Designing a minibinder for a bacterial HTH cro/C1-type domain-containing protein

A tryptophan, set in a helix with a valine and a leucine close by, marks this site on a bacterial HTH cro/C1-type domain-containing protein. Every structure here is modelled, and every effect on binding is a computed judgment of that interface, not a measurement.

Target sequence: MNVEIYENVWDALADTEQEAANLKARSALLYEIRKAVQRWGIPQEEAAKRLGLTRPRINDLLRGKLAKFSLDALVNIAASAHLDIEIRVKEVA

Starting binder: SKDADKAIAELREVGGDVGKKGIKLARKADRLLSASRTKFNLAHIKQGKNWLKSKAEEIAEASGDPEKGAEAIRILKDLAEKVVEKWKSQ

Backbone model:
Amino acid sequence: MNVEIYENVWDALADTEQEAANLKARSALLYEIRKAVQRWGIPQEEAAKRLGLTRPRINDLLRGKLAKFSLDALVNIAASAHLDIEIRVKEVA
Amino acid sequence: SKDADKAIAELREVGGDVGKKGIKLARKADRLLSASRTKFNLAHIKQGKNWLKSKAEEIAEASGDPEKGAEAIRILKDLAEKVVEKWKSQ
């Protein structure tokens, strides 16, 4: 079997380019949200209230359970965390 | 890899829909086991591990057979841990 070269973890795990792109976007948002919450340095229950999340939901978020969150959900959570999202798109030749 | 091949053989013995879906997931893990270390950082490979574990739980939860589901979870979570372990050892 040939050794595969992958630029991103999600290129290896996804079945399609579309799935990979979605996972990459969600992974980036989840990472930034987790960083923001960690930087707050407040108890998890207070972070949940601030984000409008239940305790199980914030547990999933902080444990990095990406499969549990849609892109829409992550965008909404990022907004609740007062993160400003800039989307950069470039065409690949 | 030997780790993925062993997991696939075990999942084949588990059988059923759980076994088939588990084998598909194990093949995805094998792609990470074969990937070049220089393309990933630790945070990215850990995200992949966590994703694999979550998918294993979904497969087991969809199962109508708790014993097969539990065995599939054990096999797949162990394989997911080996992804990080092997990446660190490269």

Each design is compared with the baseline, the best binder so far. Mutations always refer to the binder.

Consider K24I, K28Q, S34R and H44F together. Do they raise, lower or preserve binding?

Prediction: They lower it sharply, and no reliable complex emerges. In the baseline, Lys24 and Lys28 of binder helix 2 form salt bridges with target Asp15, and Lys28 also contacts target Leu13. Removing both positive charges is a plausible cause, though the four mutations cannot be separated.

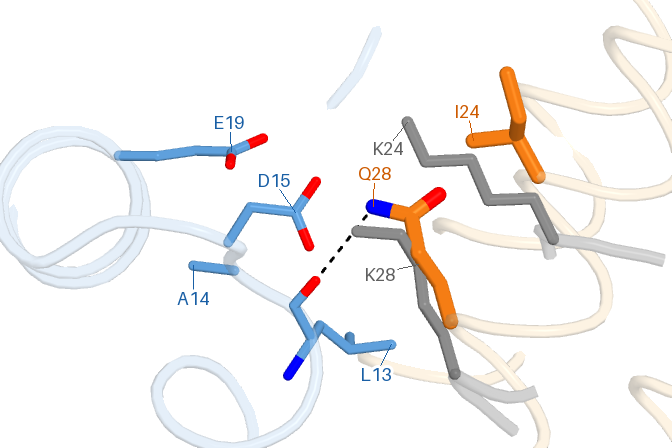
K28Q and K24I near target Leu13, Ala14, Asp15 and Glu19, with old side chains gray, new ones orange and target residues blue. The close-ups each come from a single predicted structure, whose polar contacts are dashed; the text follows the consensus of the predictions, so the two can differ.

Is S36P beneficial, detrimental or neutral?

Prediction: Neutral, so the baseline stays. This loop serine only grazes target Glu4, and proline makes no lasting contact, while binder His44 settles against target Val9. There seems to be little here for proline to disrupt.

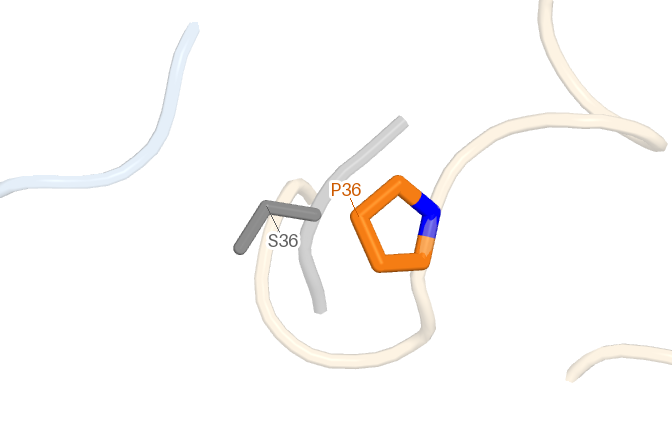
S36P, with no target residue near enough to show.

Would swapping the baseline for the K39E design improve binding?

Prediction: Yes, an improvement, and K39E is carried forward. Lys39 in binder helix 3 lies against target Tyr6, whereas glutamate has no consistent partner. The contacts do not explain the gain.

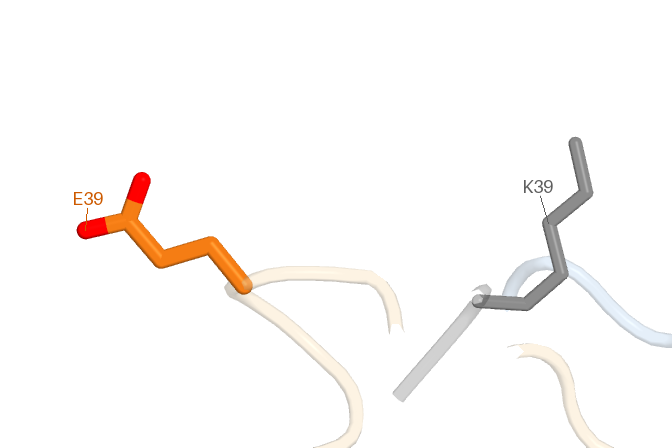
K39E, with the old binder overlaid on the new pose.

Do A35Y and N41Y raise, lower or preserve binding?

Prediction: They lower it greatly, leaving the binder's placement uncertain. Its loop residue Ala35 only brushes target Tyr6 in the baseline, and its Asn41 has no regular contact. Either tyrosine may be too bulky for the available space.

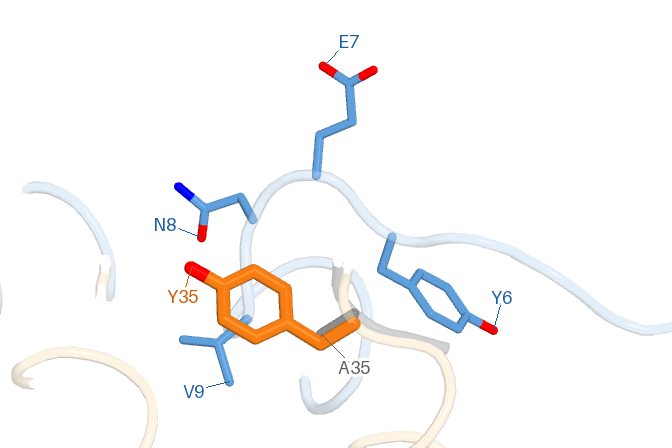
A35Y beside target Tyr6, Glu7, Asn8 and Val9.

Which label fits F40T with N41D: beneficial, detrimental or neutral?

Prediction: Neutral, and neither is kept. Threonine gives up the packing of binder Phe40 against target Asn8 and Val9, while the new aspartate just reaches target Tyr31. The aromatic ring appears dispensable.

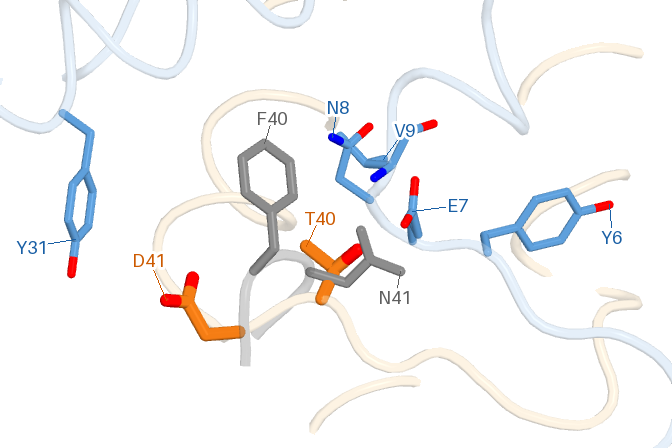
F40T and N41D near target Asn8, Val9 and Tyr31, with the old binder overlaid on the new pose.

Would adopting A35V and H44L improve on the baseline?

Prediction: Yes, and both join it. Glancing contacts become real packing: binder Val35 rests on target Tyr6 and Val9, and binder Leu44 also meets Val9, although binder Leu32 loses touch with it. Moderately sized hydrophobic side chains probably cover this nonpolar patch better, but neither mutation can take sole credit.

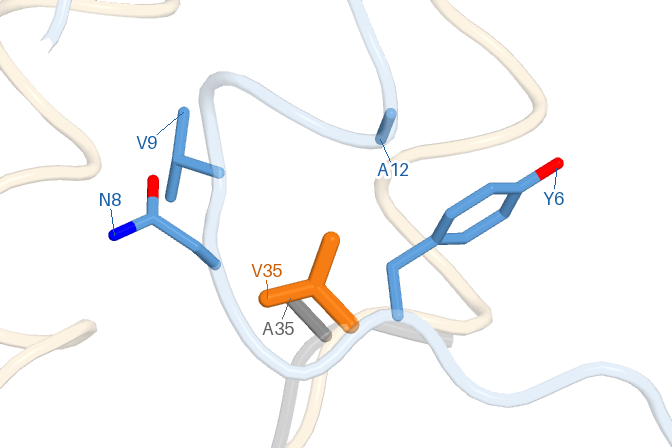
A35V among target Tyr6, Asn8, Val9 and Ala12.

Consider R31L with S34V. Does binding rise, fall or hold?

Prediction: It falls. Leucine keeps the packing of binder Arg31 on target Tyr6 and Ala12 but cannot donate its hydrogen bond to the Ala12 backbone. Binder Val34 adds contacts with target Ile5, while its neighbor Val35 slips off Tyr6. The losses may outweigh the additions.

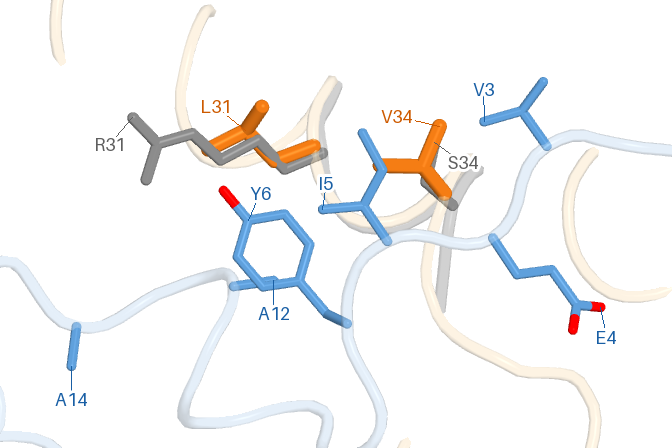
S34V and R31L near target Ile5, Tyr6 and Ala12.

Is the pair A29W and S36V beneficial, detrimental or neutral?

Prediction: Strongly detrimental. The new tryptophan reaches target Leu13, which binder Leu32 no longer touches, and binder Gln47 loses its packing on target Trp10 and its hydrogen bond to target Ser27. Binder Ser36 by now bonds to the target's Tyr6 backbone through both main chain and hydroxyl; valine keeps only the first bond and leans on target Glu7. Crowding, the missing hydroxyl or both could be responsible.

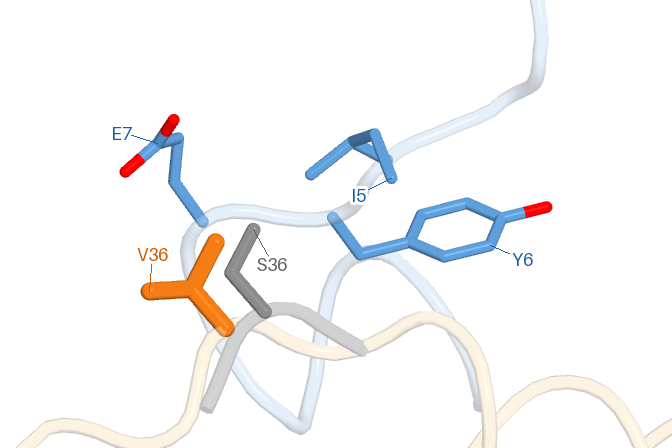
S36V beside target Ile5, Tyr6 and Glu7.

Would switching to the K24R and S34F design be an improvement?

Prediction: No, a lateral change. Neither lysine nor arginine at binder position 24 now engages the target. Phenylalanine retains the contacts of binder Ser34 with target Tyr6 and extends to target Val3 and Ile5, without evident benefit.

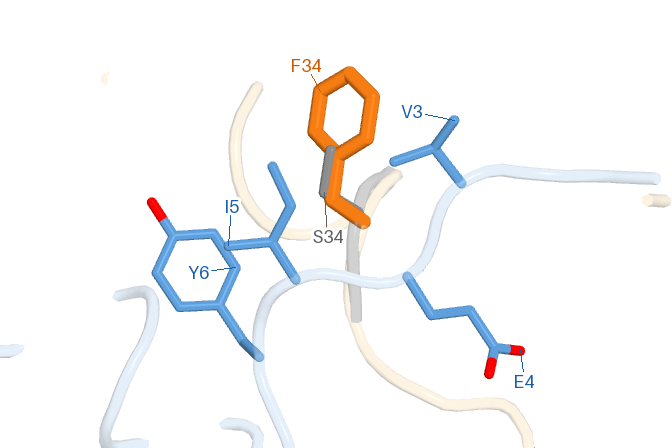
S34F alongside target Val3, Glu4, Ile5 and Tyr6.

Do D17E, S34R, G64D and W87F raise, lower or preserve binding?

Prediction: They preserve it, and the baseline stands. Binder positions 17, 64 and 87 have no stable target contact before or after. The new arginine adds packing on target Glu4 and keeps the main-chain hydrogen bond with target Tyr6. That bond needs no particular side chain, which may explain the tolerance.

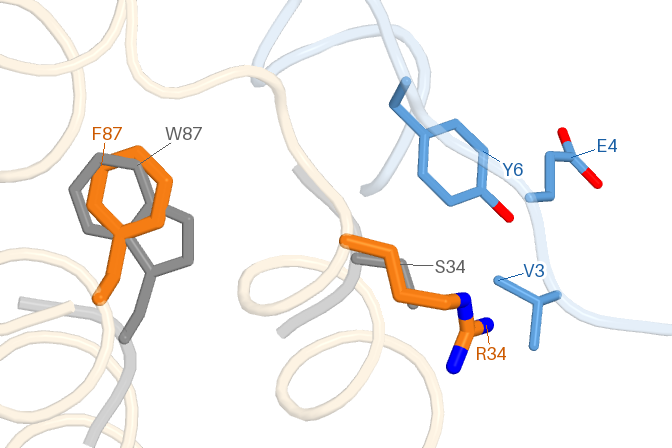
S34R and W87F, shown with target Val3, Glu4 and Tyr6.

Which label fits F40L: beneficial, detrimental or neutral?

Prediction: Neutral, so it is not kept. Both side chains merely skim target Asn8, which binder Asn41 now rests against. Again, the ring seems to contribute little.

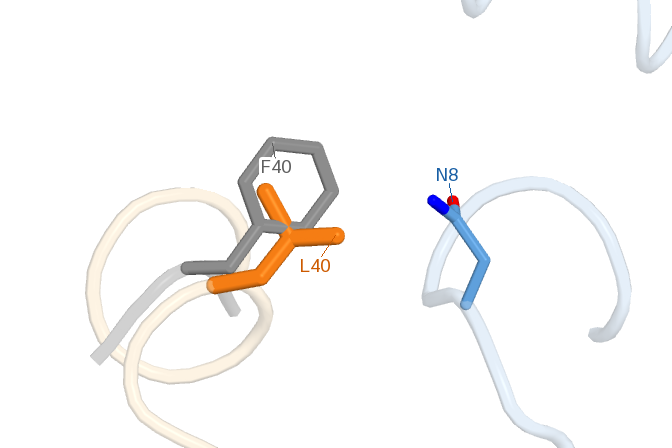
F40L next to target Asn8.

Would K24I, K28N, Q47H and S54R improve on the baseline?

Prediction: No, a major setback, with no trustworthy bound arrangement. In the baseline, binder Lys28 pairs with target Asp15, and binder Gln47 fits against target Trp10, Ser27 and Leu30, hydrogen bonding to the serine. The other two positions hardly engage, so replacing Lys28 or Gln47 is the likelier cause.

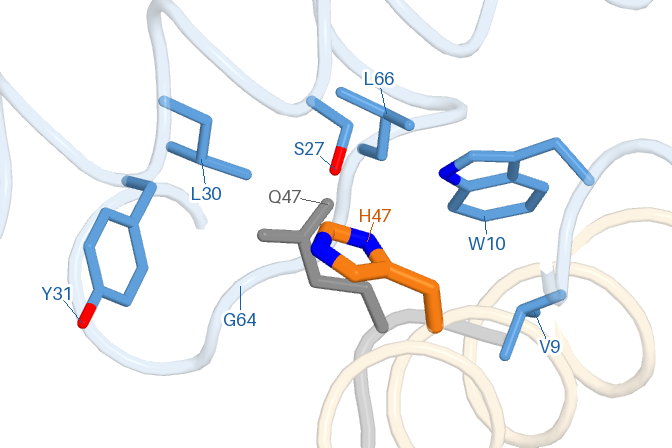
Q47H overlaid on the earlier design's pose, near target Trp10, Ser27 and Leu30.

Consider R31F with W51V. Does binding rise, fall or hold?

Prediction: It falls steeply. Binder Trp51 spans target Trp10, Leu13, Leu23 and Ala67, whereas valine reaches only Trp10. Phenylalanine lacks arginine's hydrogen bond to target Ala12, and binder Gln47 lets go of target Ser27. New salt bridges from binder Lys55 to target Asp15 and Glu19 apparently cannot offset the lost bonds and hydrophobic coverage.

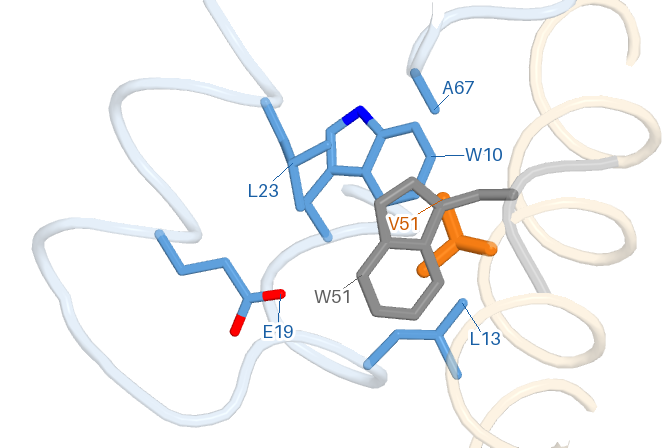
W51V among target Trp10, Leu13, Leu23 and Ala67.

Are E10K, K46W, G48A and E81R together beneficial, detrimental or neutral?

Prediction: Beneficial, and all four enter the baseline. Binder Lys46 scarcely meets target Arg63, but tryptophan lies against target Arg34, Arg63 and Gly64; its broad ring is a natural partner for arginine. Binder Ala48 sets a methyl group on target Val9, which glycine only grazes, while binder Leu52 loses target Leu13. The helix 3 mutations probably matter most, since the two charge reversals make no lasting contact, but none is tested alone.

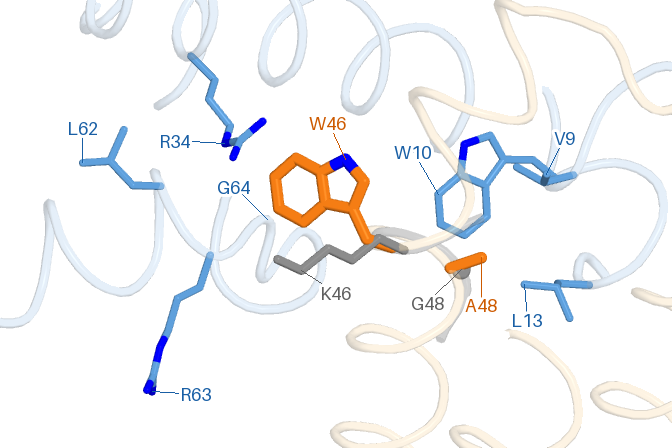
K46W and G48A near target Val9, Arg34, Arg63 and Gly64.

Would swapping the baseline for the R37W design improve binding?

Prediction: No, a large setback. Binder Arg37 only brushes target Glu4, and tryptophan gains packing on target Asn8 and Val9. However, binder Ser34 loses its hold on target Tyr6, and binder Val35 leaves Val9. The ring seems to win its contacts by unseating the loop.

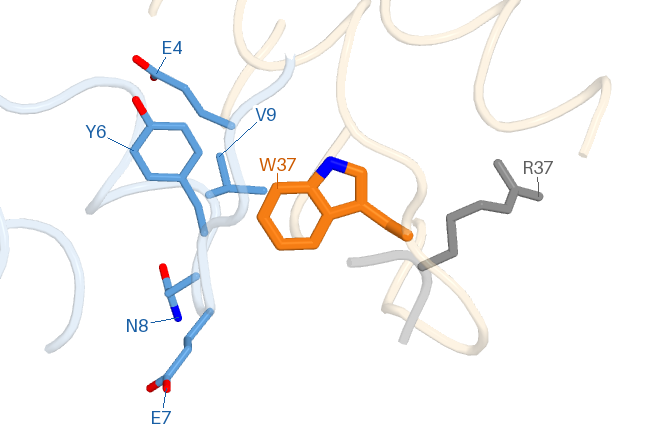
R37W near target Glu4, Tyr6, Asn8 and Val9.

Do S36P and A43I raise, lower or preserve binding?

Prediction: They lower it. Isoleucine rests on target Tyr31, as alanine does. Proline touches target Glu7 but forfeits serine's hydrogen bonds to target Tyr6, and binder Val35, Ala48 and Gln90 also lose contacts. With neither an amide hydrogen nor a hydroxyl, the once neutral proline may be costly now that the loop is engaged, though A43I could contribute.

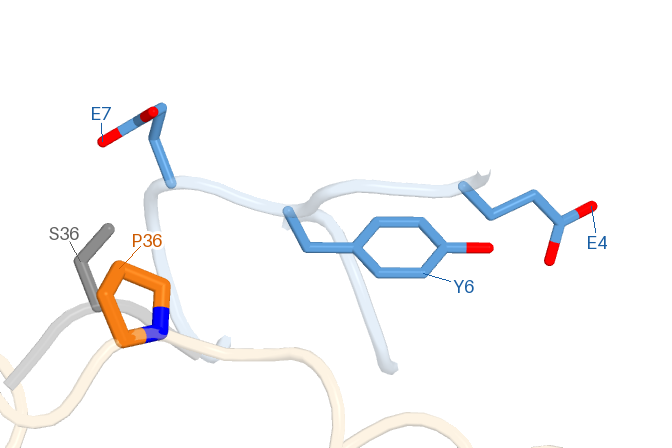
S36P beside target Glu4, Tyr6 and Glu7.

Is R31Y with W51I beneficial, detrimental or neutral?

Prediction: Severely detrimental, with no dependable complex to inspect. The design replaces both the arginine that bonds to target Ala12 and the tryptophan covering the patch around target Trp10. Isoleucine, like valine, is probably too small, but the two positions again change together.

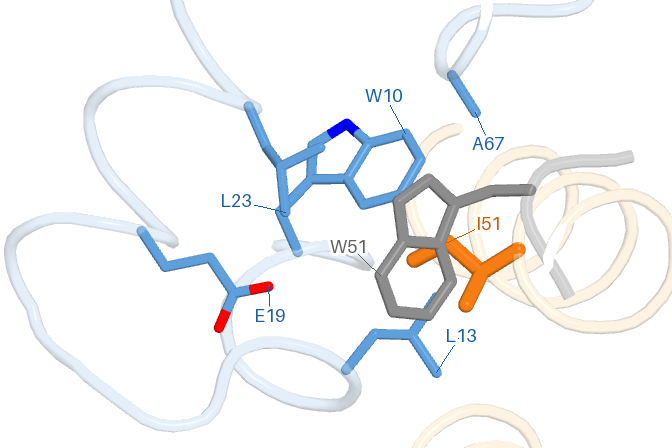
W51I overlaid on the earlier design's pose, near target Trp10, Leu13, Leu23 and Ala67.

Would adopting N41L improve on the baseline?

Prediction: No, a heavy setback. Binder Asn41 now touches target Val9 and hydrogen bonds to the backbone of target Glu7 and Val9. Leucine offers only packing on target Asn8, and binder Ser36 and Gln90 lose hydrogen bonds too. This lone mutation suggests that the target's backbone here needs a polar partner.

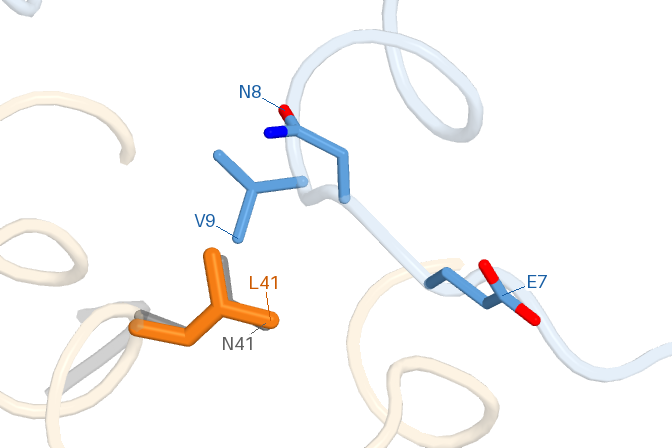
N41L beside target Glu7, Asn8 and Val9.

The best design carries E10K, A35V, K39E, H44L, K46W, G48A and E81R, and is predicted to bind far better than the start, with a confidently modelled interface.

Final binder: SKDADKAIAKLREVGGDVGKKGIKLARKADRLLSVSRTEFNLALIWQAKNWLKSKAEEIAEASGDPEKGAEAIRILKDLARKVVEKWKSQ

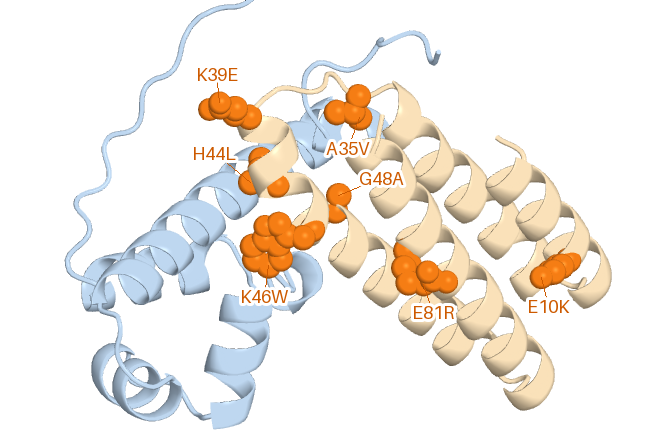
The final complex, with the target pale blue, the binder pale orange and mutated side chains as orange spheres.

The predictions favor a binder that covers the target's hydrophobic helix face. Compact nonpolar side chains at binder positions 35, 44 and 48 surround target Val9, binder Leu32 meets target Leu13, and the large ring of binder Trp51 spans the patch around target Trp10. Another tryptophan, at binder position 46, suits target Arg34 and Arg63.

Around that core, they favor well-placed polar groups on the binder: Lys28 for target Asp15, Gln47 for target Ser27, and Arg31, Ser36 and Asn41 for the target's backbone. Asn41 has the most direct support, since evidence for the others comes from combined mutations. Glutamate is preferred to lysine at binder position 39 for unclear reasons, while positions 34 and 40 tolerate variety. The predictions disfavor trading those polar anchors for hydrophobic residues, shrinking Trp51, and adding bulky aromatics at binder positions 29, 35 or 37, even when new contacts result.